# Mutating a nanobody against cytochrome-c oxidase

The target is cytochrome-c oxidase from Pseudomonadota: MTVSFLLKPNTVTSMSRNNTESPHLIKFLVVSTVSFFFGAIHGMLQVVPSIRTWLDSIGSPYGGPGHMIDPLAHAHINLIGGLVTLAMGTMYYLLPIISGKEIYSMRLINHSFWWTTIGVFYFYITQVVFGILEGNLLLQNDLQAMAQVHHYYGPIVASSGMIMATGFCIYLANVLLTLKTKP

The starting nanobody, numbered sequentially along its chain: QVQLQESGGGLVQAGGSLRLSCAASERDDDINGVGWFRQGPGKEREFAAAIGQLLGRTYYADSVKGRFTISRDNDKNTVYLQMNSLKPDDTAVYYCAANGISPGDRRGEPEVYDYWGQGTQVTVSS

A model of the two together, with the target as the first chain:
Amino acid sequence: MTVSFLLKPNTVTSMSRNNTESPHLIKFLVVSTVSFFFGAIHGMLQVVPSIRTWLDSIGSPYGGPGHMIDPLAHAHINLIGGLVTLAMGTMYYLLPIISGKEIYSMRLINHSFWWTTIGVFYFYITQVVFGILEGNLLLQNDLQAMAQVHHYYGPIVASSGMIMATGFCIYLANVLLTLKTKP
Amino acid sequence: QVQLQESGGGLVQAGGSLRLSCAASERDDDINGVGWFRQGPGKEREFAAAIGQLLGRTYYADSVKGRFTISRDNDKNTVYLQMNSLKPDDTAVYYCAANGISPGDRRGEPEVYDYWGQGTQVTVSS
């Protein structure tokens, strides 16, 4: 009896229309949309003349604490929060359709989402907060206080990057394990 | 851990219908689909049907194709097995089973499933 299932695949019935919702994937679309919205607001604000002048005065876009806000914070909220989350959700939807294989683990879908989302928002907040804080100290010419704050910036921003990278690695593992699964 | 509870079994005449239910705990992140197995008198446990978690793909053993329909209600976290045109040979204890990862082409093998219900008796009289 078990051998007959291994020798011939069962006929695959189309997915039930009443059960076509993928609630595990909606959150990817929501975070992508929200991230693009914040990215658009950030992009508009950073070219307002008074804000642009302030950013220029603190080293944006080439260095100093201004660089943390424009381009680093702005780019990451759009590229990781917006595009990468969209790509992950889209891949999780399309991969079983294209490959004929069920996704390896539903739990890893959720982990890849939360690690990436928490990581990018943590990164974004870190860049903006430290950019403003160190930028104000720079304008006050308090270079010693600025250096002391900057001592904490490195480990904190690196931790946010490691959280994002964990999300990417979980996503990659789930996709590769799905591709190794036999239909 | 995931808890599975079957219901809907009973006695039915040949040609009749029954609908079995498998209710899972509210932790559907721990489940990558549900399979139904059955064990008749003096027989080994055999695969009947399965449904995938993400896109709801359905799979059937040859012996039940066209007669049984598996479906899912995400709001109730419940999987149904609609059994039509029942035969005396369908008499068995029906078990629902689940696993945290995709069983792939091994979906017909009971040993790859981590979570099992207690079973519900289906008896089809001639």
């Amino acid at each position: 009896m078990t051998v007959s299932f291994l020798l011939k695949p069962n006929t695959v019935t189309s997915m039930s229309r009443n059960n076509t919702e993928s609630p595990h994937l909606i959150k990817f679309l929501v975070v992508s949309t929200v991230s693009f919205f914040f990215g658009a607001i950030h992009g508009m604000l950073q070219v307002v003349p008074s804000i642009r002048t302030w950013l220029d005065s603190i080293g944006s876009p080439y260095g100093g604490p201004g660089h943390m806000i424009d381009p680093l914070a702005h780019a990451h909220i759009n590229l990781i929060g917006g595009l990468v989350t969209l790509a992950m959700g889209t891949m999780y939807y399309l991969l079983p359709i294209i490959s004929g294989k069920e996704i390896y683990s539903m739990r890893l879908i959720n982990h890849s989402f939360w690690w990436t989302t928490i990581g990018v928002f943590y990164f974004y907040i870190t860049q903006v907060v430290f950019g403003i804080l160190e930028g104000n100290l720079l304008l006050q010419n308090d270079l010693q206080a600025m250096a002391q704050v900057h001592h904490y910036y490195g480990p904190i921003v690196a931790s946010s990057g490691m959280i994002m990278a964990t999300g990417f690695c979980i996503y990659l593992a789930n996709v590769l394990l799905t591709l190794k699964t036999k239909p | 851990q995931v808890q599975l509870q079957e219901s809907g079994g009973g006695l039915v005449q040949a040609g009749g219908s029954l609908r079995l239910s498998c209710a899972a705990s509210e932790r559907d992140d721990d489940i990558n689909g549900v399979g139904w197995f059955r064990q008749g008198p003096g027989k080994e446990r055999e695969f009947a049907a399965a449904i995938g978690q993400l896109l709801g793909r359905t799979y059937y053993a040859d012996s039940v194709k066209g007669r049984f329909t598996i479906s899912r209600d995400n709001d109730k976290n419940t999987v149904y097995l609609q059994m039509n045109s029942l035969k005396p040979d369908d008499t068995a204890v029906y078990y629902c089973a689940a696993n945290g990862i995709s069983p792939g082409d091994r979906r017909g093998e009971p040993e790859v499933y981590d979570y099992w219900g207690q079973g519900t008796q289906v008896t089809v009289s001639s």

Every structure and binding effect here is a computed prediction, and none has been measured.

## Step 1: D30H, Q53Y and S102Q

In the starting binder, D30 (CDR1) forms a salt bridge with target R107, Q53 (CDR2) rests against target M106, and S102 (CDR3) pairs backbones with target Y104. With all three mutated, predicted affinity falls, and the starting design remains the baseline. No reliable pose emerges. Losing the acid beside target R107 is a plausible cost, but the mutations cannot be separated.

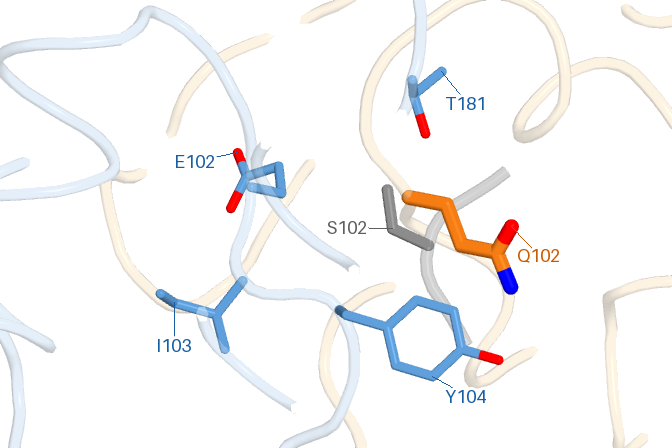
Binder S102Q near target E102, I103, Y104 and T181, with the old side chain gray, the new one orange and target residues blue. The close-ups each come from a single predicted structure, whose polar contacts are dashed; the text goes by what most predictions agree on, which may be fewer bonds.

## Step 2: L55N

Binder L55, in CDR2, lies on a hydrophobic patch of target Y93, P96 and I97. The predicted effect of L55N on affinity is strongly detrimental, and the complex cannot be placed with confidence. In this background the binder probably depends on that nonpolar contact, which a polar amide would replace poorly.

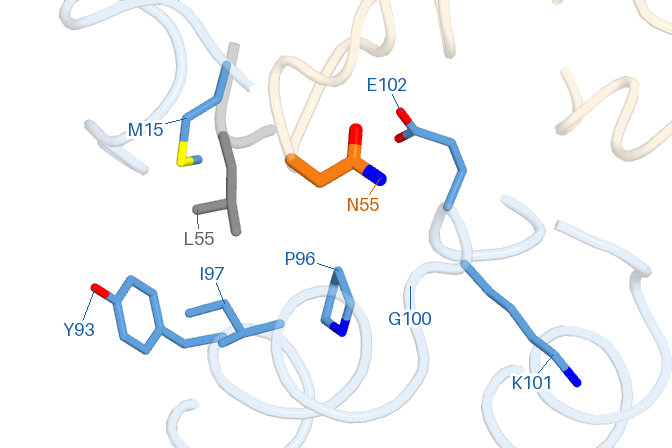
Binder L55N with target Y93, P96 and I97 among the surrounding residues.

## Step 3: G100T

Binder G100, in CDR3, only grazes target Y104 and S105. G100T makes for a better predicted binder and joins the baseline. Threonine touches those residues just as lightly, while the pose shifts and binder N32 loses its hydrogen bond to the target Y104 backbone. The contacts do not explain the gain, though a β-branched residue might stiffen the loop.

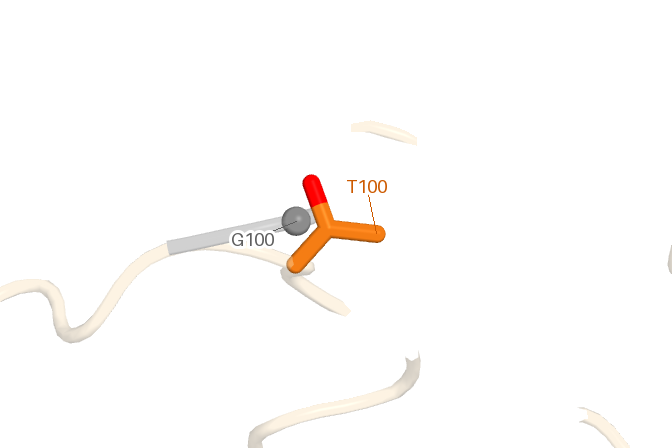
Binder G100T, with no target residue close enough to be drawn.

## Step 4: G104W

Binder G104, also in CDR3, brushes target K182 and P183. G104W gives a much worse binder in the prediction and is dropped. The indole reaches target K101 and T181, but binder D105 loses its backbone bond to target K182, binder N32 its bond to target I103, and binder L55 its contact with target I97. The bulk seems to pry neighbouring contacts apart.

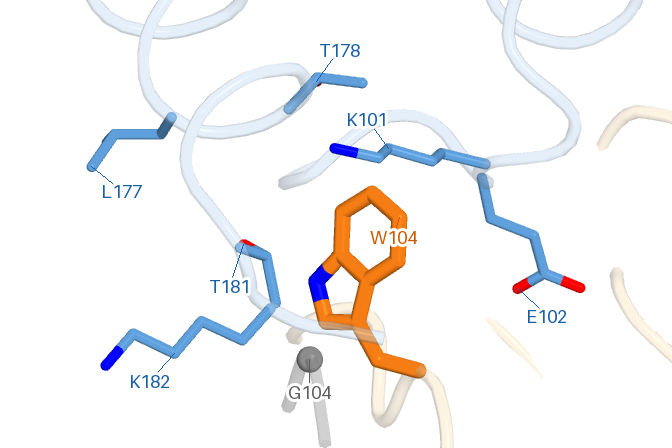
Binder G104W with target K101, T181 and K182 nearby.

## Step 5: L54F and E109L

Binder L54, in CDR2, nestles among target L25, I103, M106 and I109, its backbone bonded to target S22. Binder E109, in CDR3, has no lasting contact. With L54F and E109L introduced, modelled affinity falls, so the baseline stands.

The pose shifts, with F54 moving to target Y93 and P96 and binder L55 displaced toward target G100, K101 and E102. L109 stays clear of the target. The ring may fit the leucine's pocket poorly, although it is not tested alone.

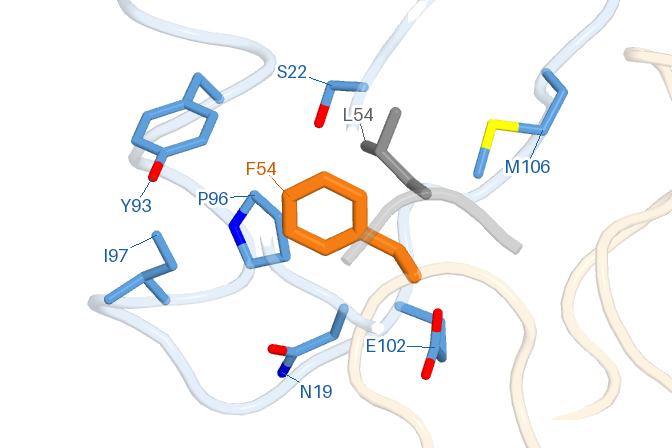
Binder L54F with target Y93, P96, E102 and M106 nearby.

## Step 6: N32H

Binder N32, in CDR1, hydrogen-bonds to the backbone of target I103 and M106 and leans against M106. The expected effect of N32H is detrimental, and it is not kept. Histidine retains the I103 bond and touches target E102 and M106, but loses the M106 backbone bond. The compact amide probably matches this stretch of main chain better than a ring can.

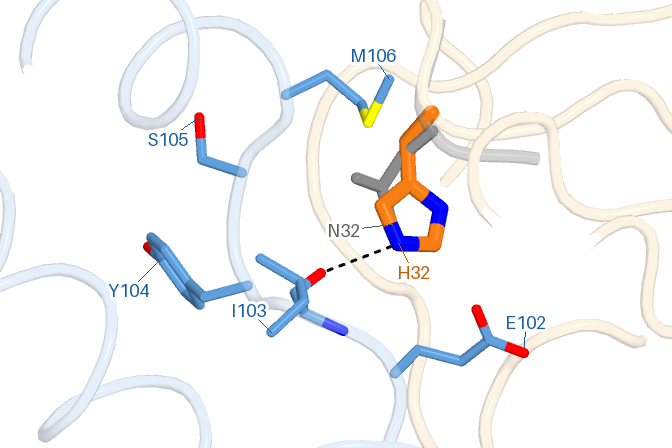
Binder N32H beside target E102 through M106.

## Step 7: Q53L and L54W

Binder Q53 now only skims target H24 and M106, while L54 occupies its hydrophobic pocket. Together, Q53L and L54W make for a worse predicted binder, leaving the baseline as it is.

L53 contributes little. W54 still reaches target L25, M106 and I109, but its backbone bond switches from target S22 to E102, and the shift pulls binder L55 off target Y93 and I97. Again, an aromatic at 54 may be unseating CDR2.

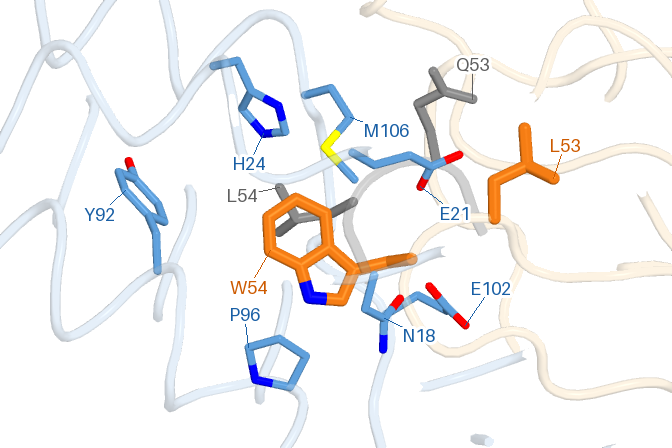
Binder L54W and Q53L with target H24, P96, E102 and M106 nearby.

## Step 8: I31F, N32D and L54V

Binder I31, in CDR1, lightly touches target M106, beside the backbone-binding N32 and the pocket-filling L54. The three mutations yield a far worse predicted binder and are discarded.

F31 adds nothing evident. D32 loses the hydrogen bonds, as one might expect of a carboxylate that cannot donate to backbone carbonyls. In the shifted pose, V54 contacts target P96 and M106 but no longer L25, I103 or I109. Either loss could be responsible.

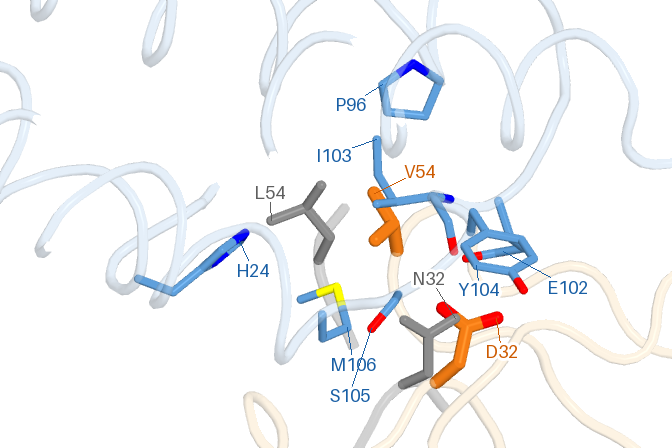
Binder L54V and N32D with target P96, E102, I103 and M106 nearby.

## Step 9: G33A and N99Y

Neither binder G33 (CDR1) nor N99 (CDR3) makes steady contact with the target. With G33A and N99Y introduced, predicted affinity rises, and both enter the baseline.

Y99 lies against target E102 and hydrogen-bonds to it, while A33 just reaches it. Binder R107 gains a salt bridge to the same glutamate, as binder Y59 lets go of it. Binder N32 regains the target Y104 backbone, and the backbone of binder D29 bonds to target N110. Tyrosine's reach and hydroxyl look like the main benefit, though alanine may share the credit.

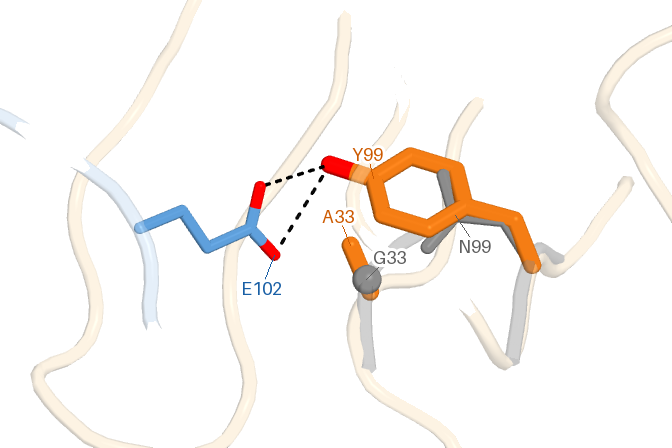
Binder N99Y and G33A beside target E102.

## Step 10: R57L and Y99H

Binder R57, in CDR2, hydrogen-bonds to the backbone of target P96 and G100, and Y99 holds target E102. The computed effect of R57L with Y99H is detrimental, so neither is kept.

The pose shifts, and L57 settles against target M15 and E102, unable to supply arginine's side-chain bonds. H99, perhaps too short, makes no steady contact, and binder R107 loses its salt bridge. Both mutations remove polar anchors, so either may matter.

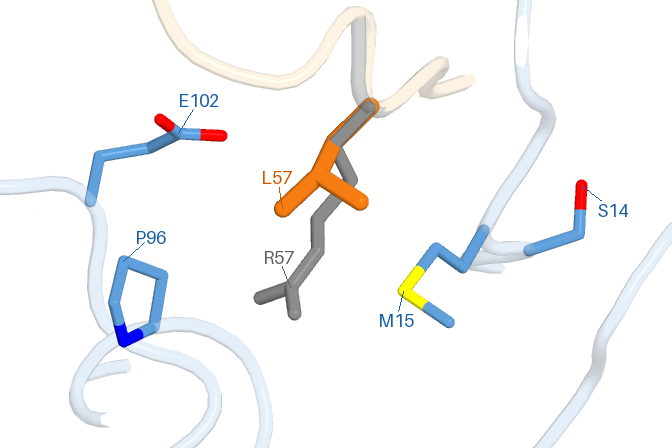
Binder R57L near target S14, M15, P96 and E102, with the old binder superimposed on the new pose.

## Step 11: V34M, G52S and L55N

Binder V34 (CDR1) and G52 (CDR2) have no steady contacts, while L55 still covers target Y93, P96 and I97. This trio makes for a better predicted binder and becomes the baseline.

M34 and S52 stay off the target, and N55 only skims target N19 through S22 and P96. Binder Q53 loses its packing and R57 its bond to target P96, but the binder's framework R72 now bonds to the backbone of target N18 and E21.

L55N alone was very costly in step 2, so context matters. The accompanying or earlier mutations may let the binder trade the hydrophobic patch for this polar grip.

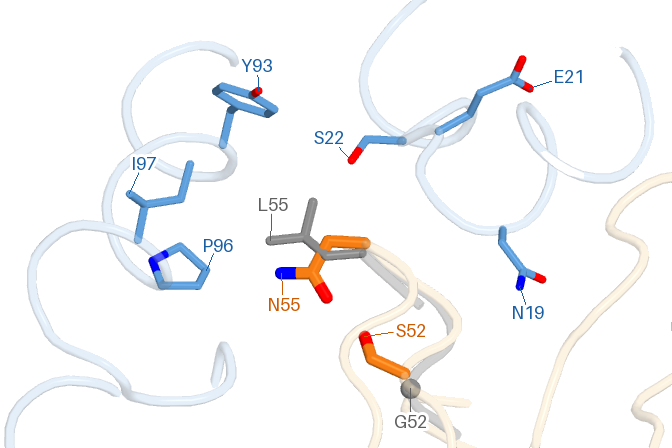
Binder L55N and G52S with target N19, E21, S22, Y93, P96 and I97.

## Step 12: N32W, N55T and S102M

Binder N32 bonds to the backbone of target I103, Y104 and M106, and N55 makes only glancing contacts. Binder S102 hydrogen-bonds to target E102 and pairs backbones with target Y104. Mutating all three gives a much worse predicted binder, and the baseline holds.

W32 touches target E102 and M106 without the backbone bonds, and M102 keeps only faint contact. T55 bonds to target E102, but binder Y99 loses it. Large side chains at 32 and 102 probably disrupt the close fit along this target loop.

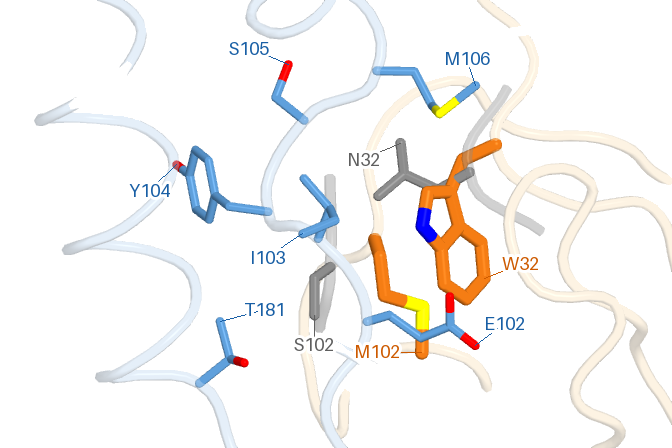
Binder N32W and S102M near target E102 through M106 and T181.

## Step 13: N32P

Here only binder N32 changes, with its bonds to the target backbone in place beforehand. With N32P introduced, predicted affinity falls steeply, and asparagine stays. Proline merely brushes target M106, and binder D29 comes off target H24. Proline has no hydrogen-bond donor and may also distort CDR1, which fits the poor showing of every replacement at 32.

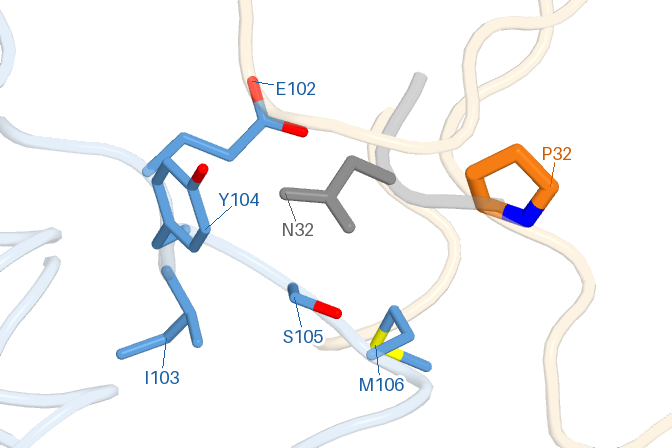
Binder N32P beside target E102 through M106.

## Step 14: D30W, N55Y and S102L

Binder D30 forms its salt bridge with target R107 and a hydrogen bond to target N110. Binder N55 is lightly engaged, and S102 holds target E102 and Y104. The predicted effect of the three mutations is severely detrimental, and none is kept. There is no dependable pose to inspect. As in step 1, the acid and the serine disappear together, so their roles remain entangled.

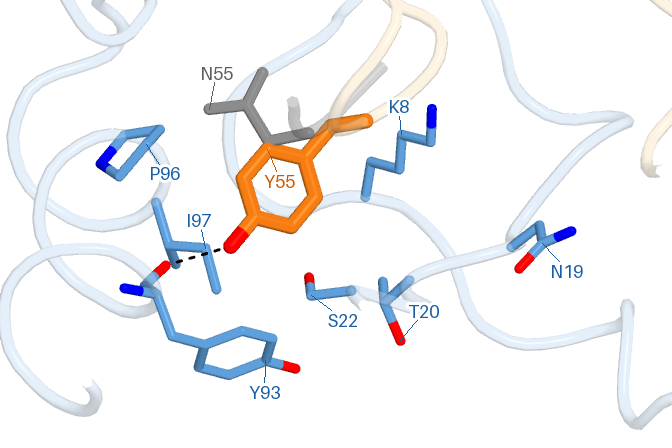
Binder N55Y with target N19, T20, S22, Y93, P96 and I97 nearby.

## Step 15: N55L and Y99M

Binder N55 sits loosely by target N19 through S22, and Y99 bonds to target E102. N55L with Y99M makes for a worse predicted binder, so the baseline is retained.

Leucine recovers target Y93, P96 and I97, but M99 makes no steady contact. Binder S52 and R57 take up target E102 as binder R107 releases it, and binder R72 loses its packing against target N19. The restored patch apparently cannot offset these losses.

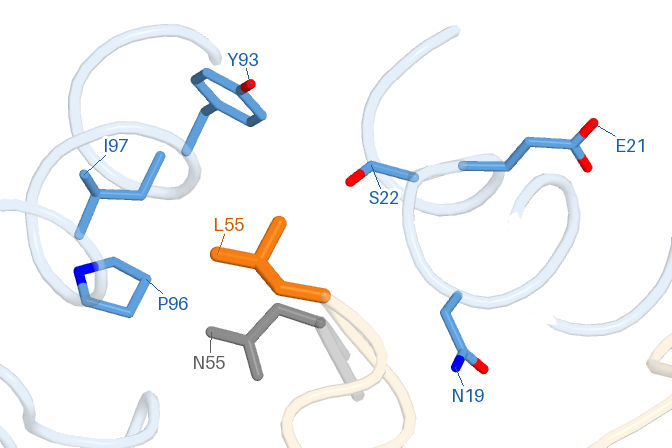
Binder N55L with target N19, E21, S22, Y93, P96 and I97.

## Step 16: I51F and Y99K

Binder I51, in CDR2, just reaches target N19, while Y99 rests on target E102. I51F with Y99K gives a far worse predicted binder and is set aside. The pose is too uncertain to interpret. Lysine could in principle pair with the glutamate, but it may lack tyrosine's fit, or phenylalanine may crowd CDR2.

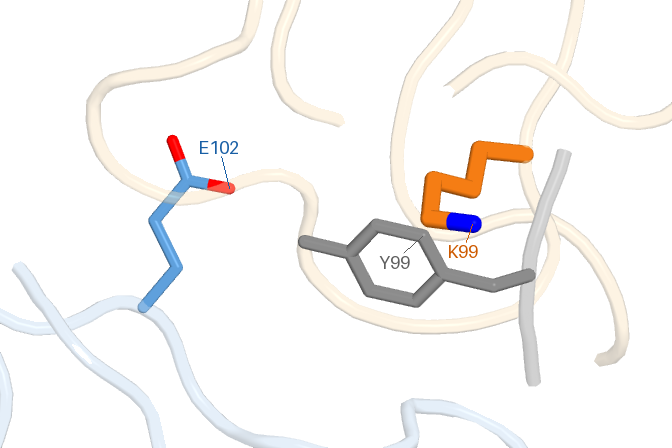
Binder Y99K beside target E102.

## Step 17: D30E and Y59S

Binder D30 engages target R107 and N110, whereas Y59, in CDR2, now hardly reaches target E102. With D30E and Y59S introduced, predicted affinity holds about steady, and the baseline is unchanged. E30 keeps the salt bridge without the N110 bond, and S59 has no lasting contact. This suggests that charge matters more than length at 30, and that Y59 has become dispensable.

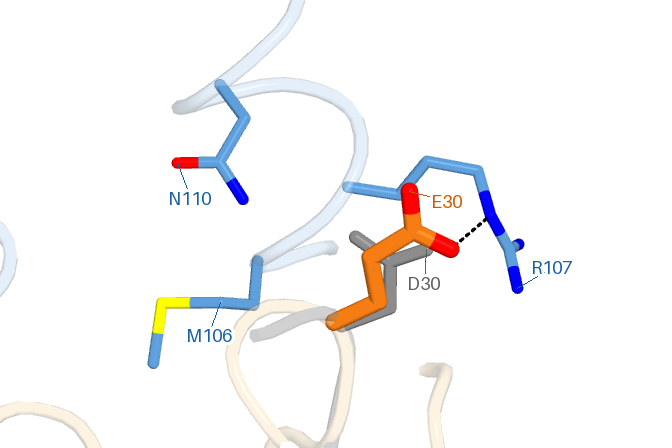
Binder D30E with target M106, R107 and N110.

## What the target wants

The best design is the step 11 baseline, carrying G33A, V34M, G52S, L55N, N99Y and G100T. It has a confidently modelled interface and is predicted to bind far better than the start.

Its sequence: QVQLQESGGGLVQAGGSLRLSCAASERDDDINAMGWFRQGPGKEREFAAAISQLNGRTYYADSVKGRFTISRDNDKNTVYLQMNSLKPDDTAVYYCAAYTISPGDRRGEPEVYDYWGQGTQVTVSS

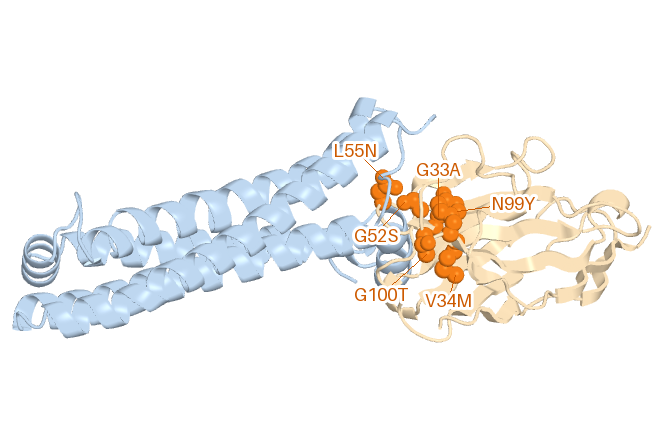
The final complex, with the target pale blue, the binder pale orange and side chains that differ from the start as orange spheres.

The predictions favor a binder that follows the target's backbone from I103 to M106, using asparagine at binder 32 and serine at 102. Around target E102 they favor a polar cluster of binder Y99, S102 and R107. They also favor an acid at binder 30 facing target R107, and leucine at 54 in the pocket of target L25, I103, M106 and I109. Binder R57, R72 and D105 hold the target backbone at G100, at N18, N19 and E21, and at K182, respectively.

Threonine is favored over glycine at binder 100, for reasons the contacts leave open. Position 55 depends on context, with leucine preferred at the start and asparagine working alongside the later mutations.

The predictions argue against replacing binder N32 or putting a bulky residue at binder 104. They also disfavor replacing binder L54, Y99 or S102, or removing the charge at 30, though that evidence comes only from combined mutations.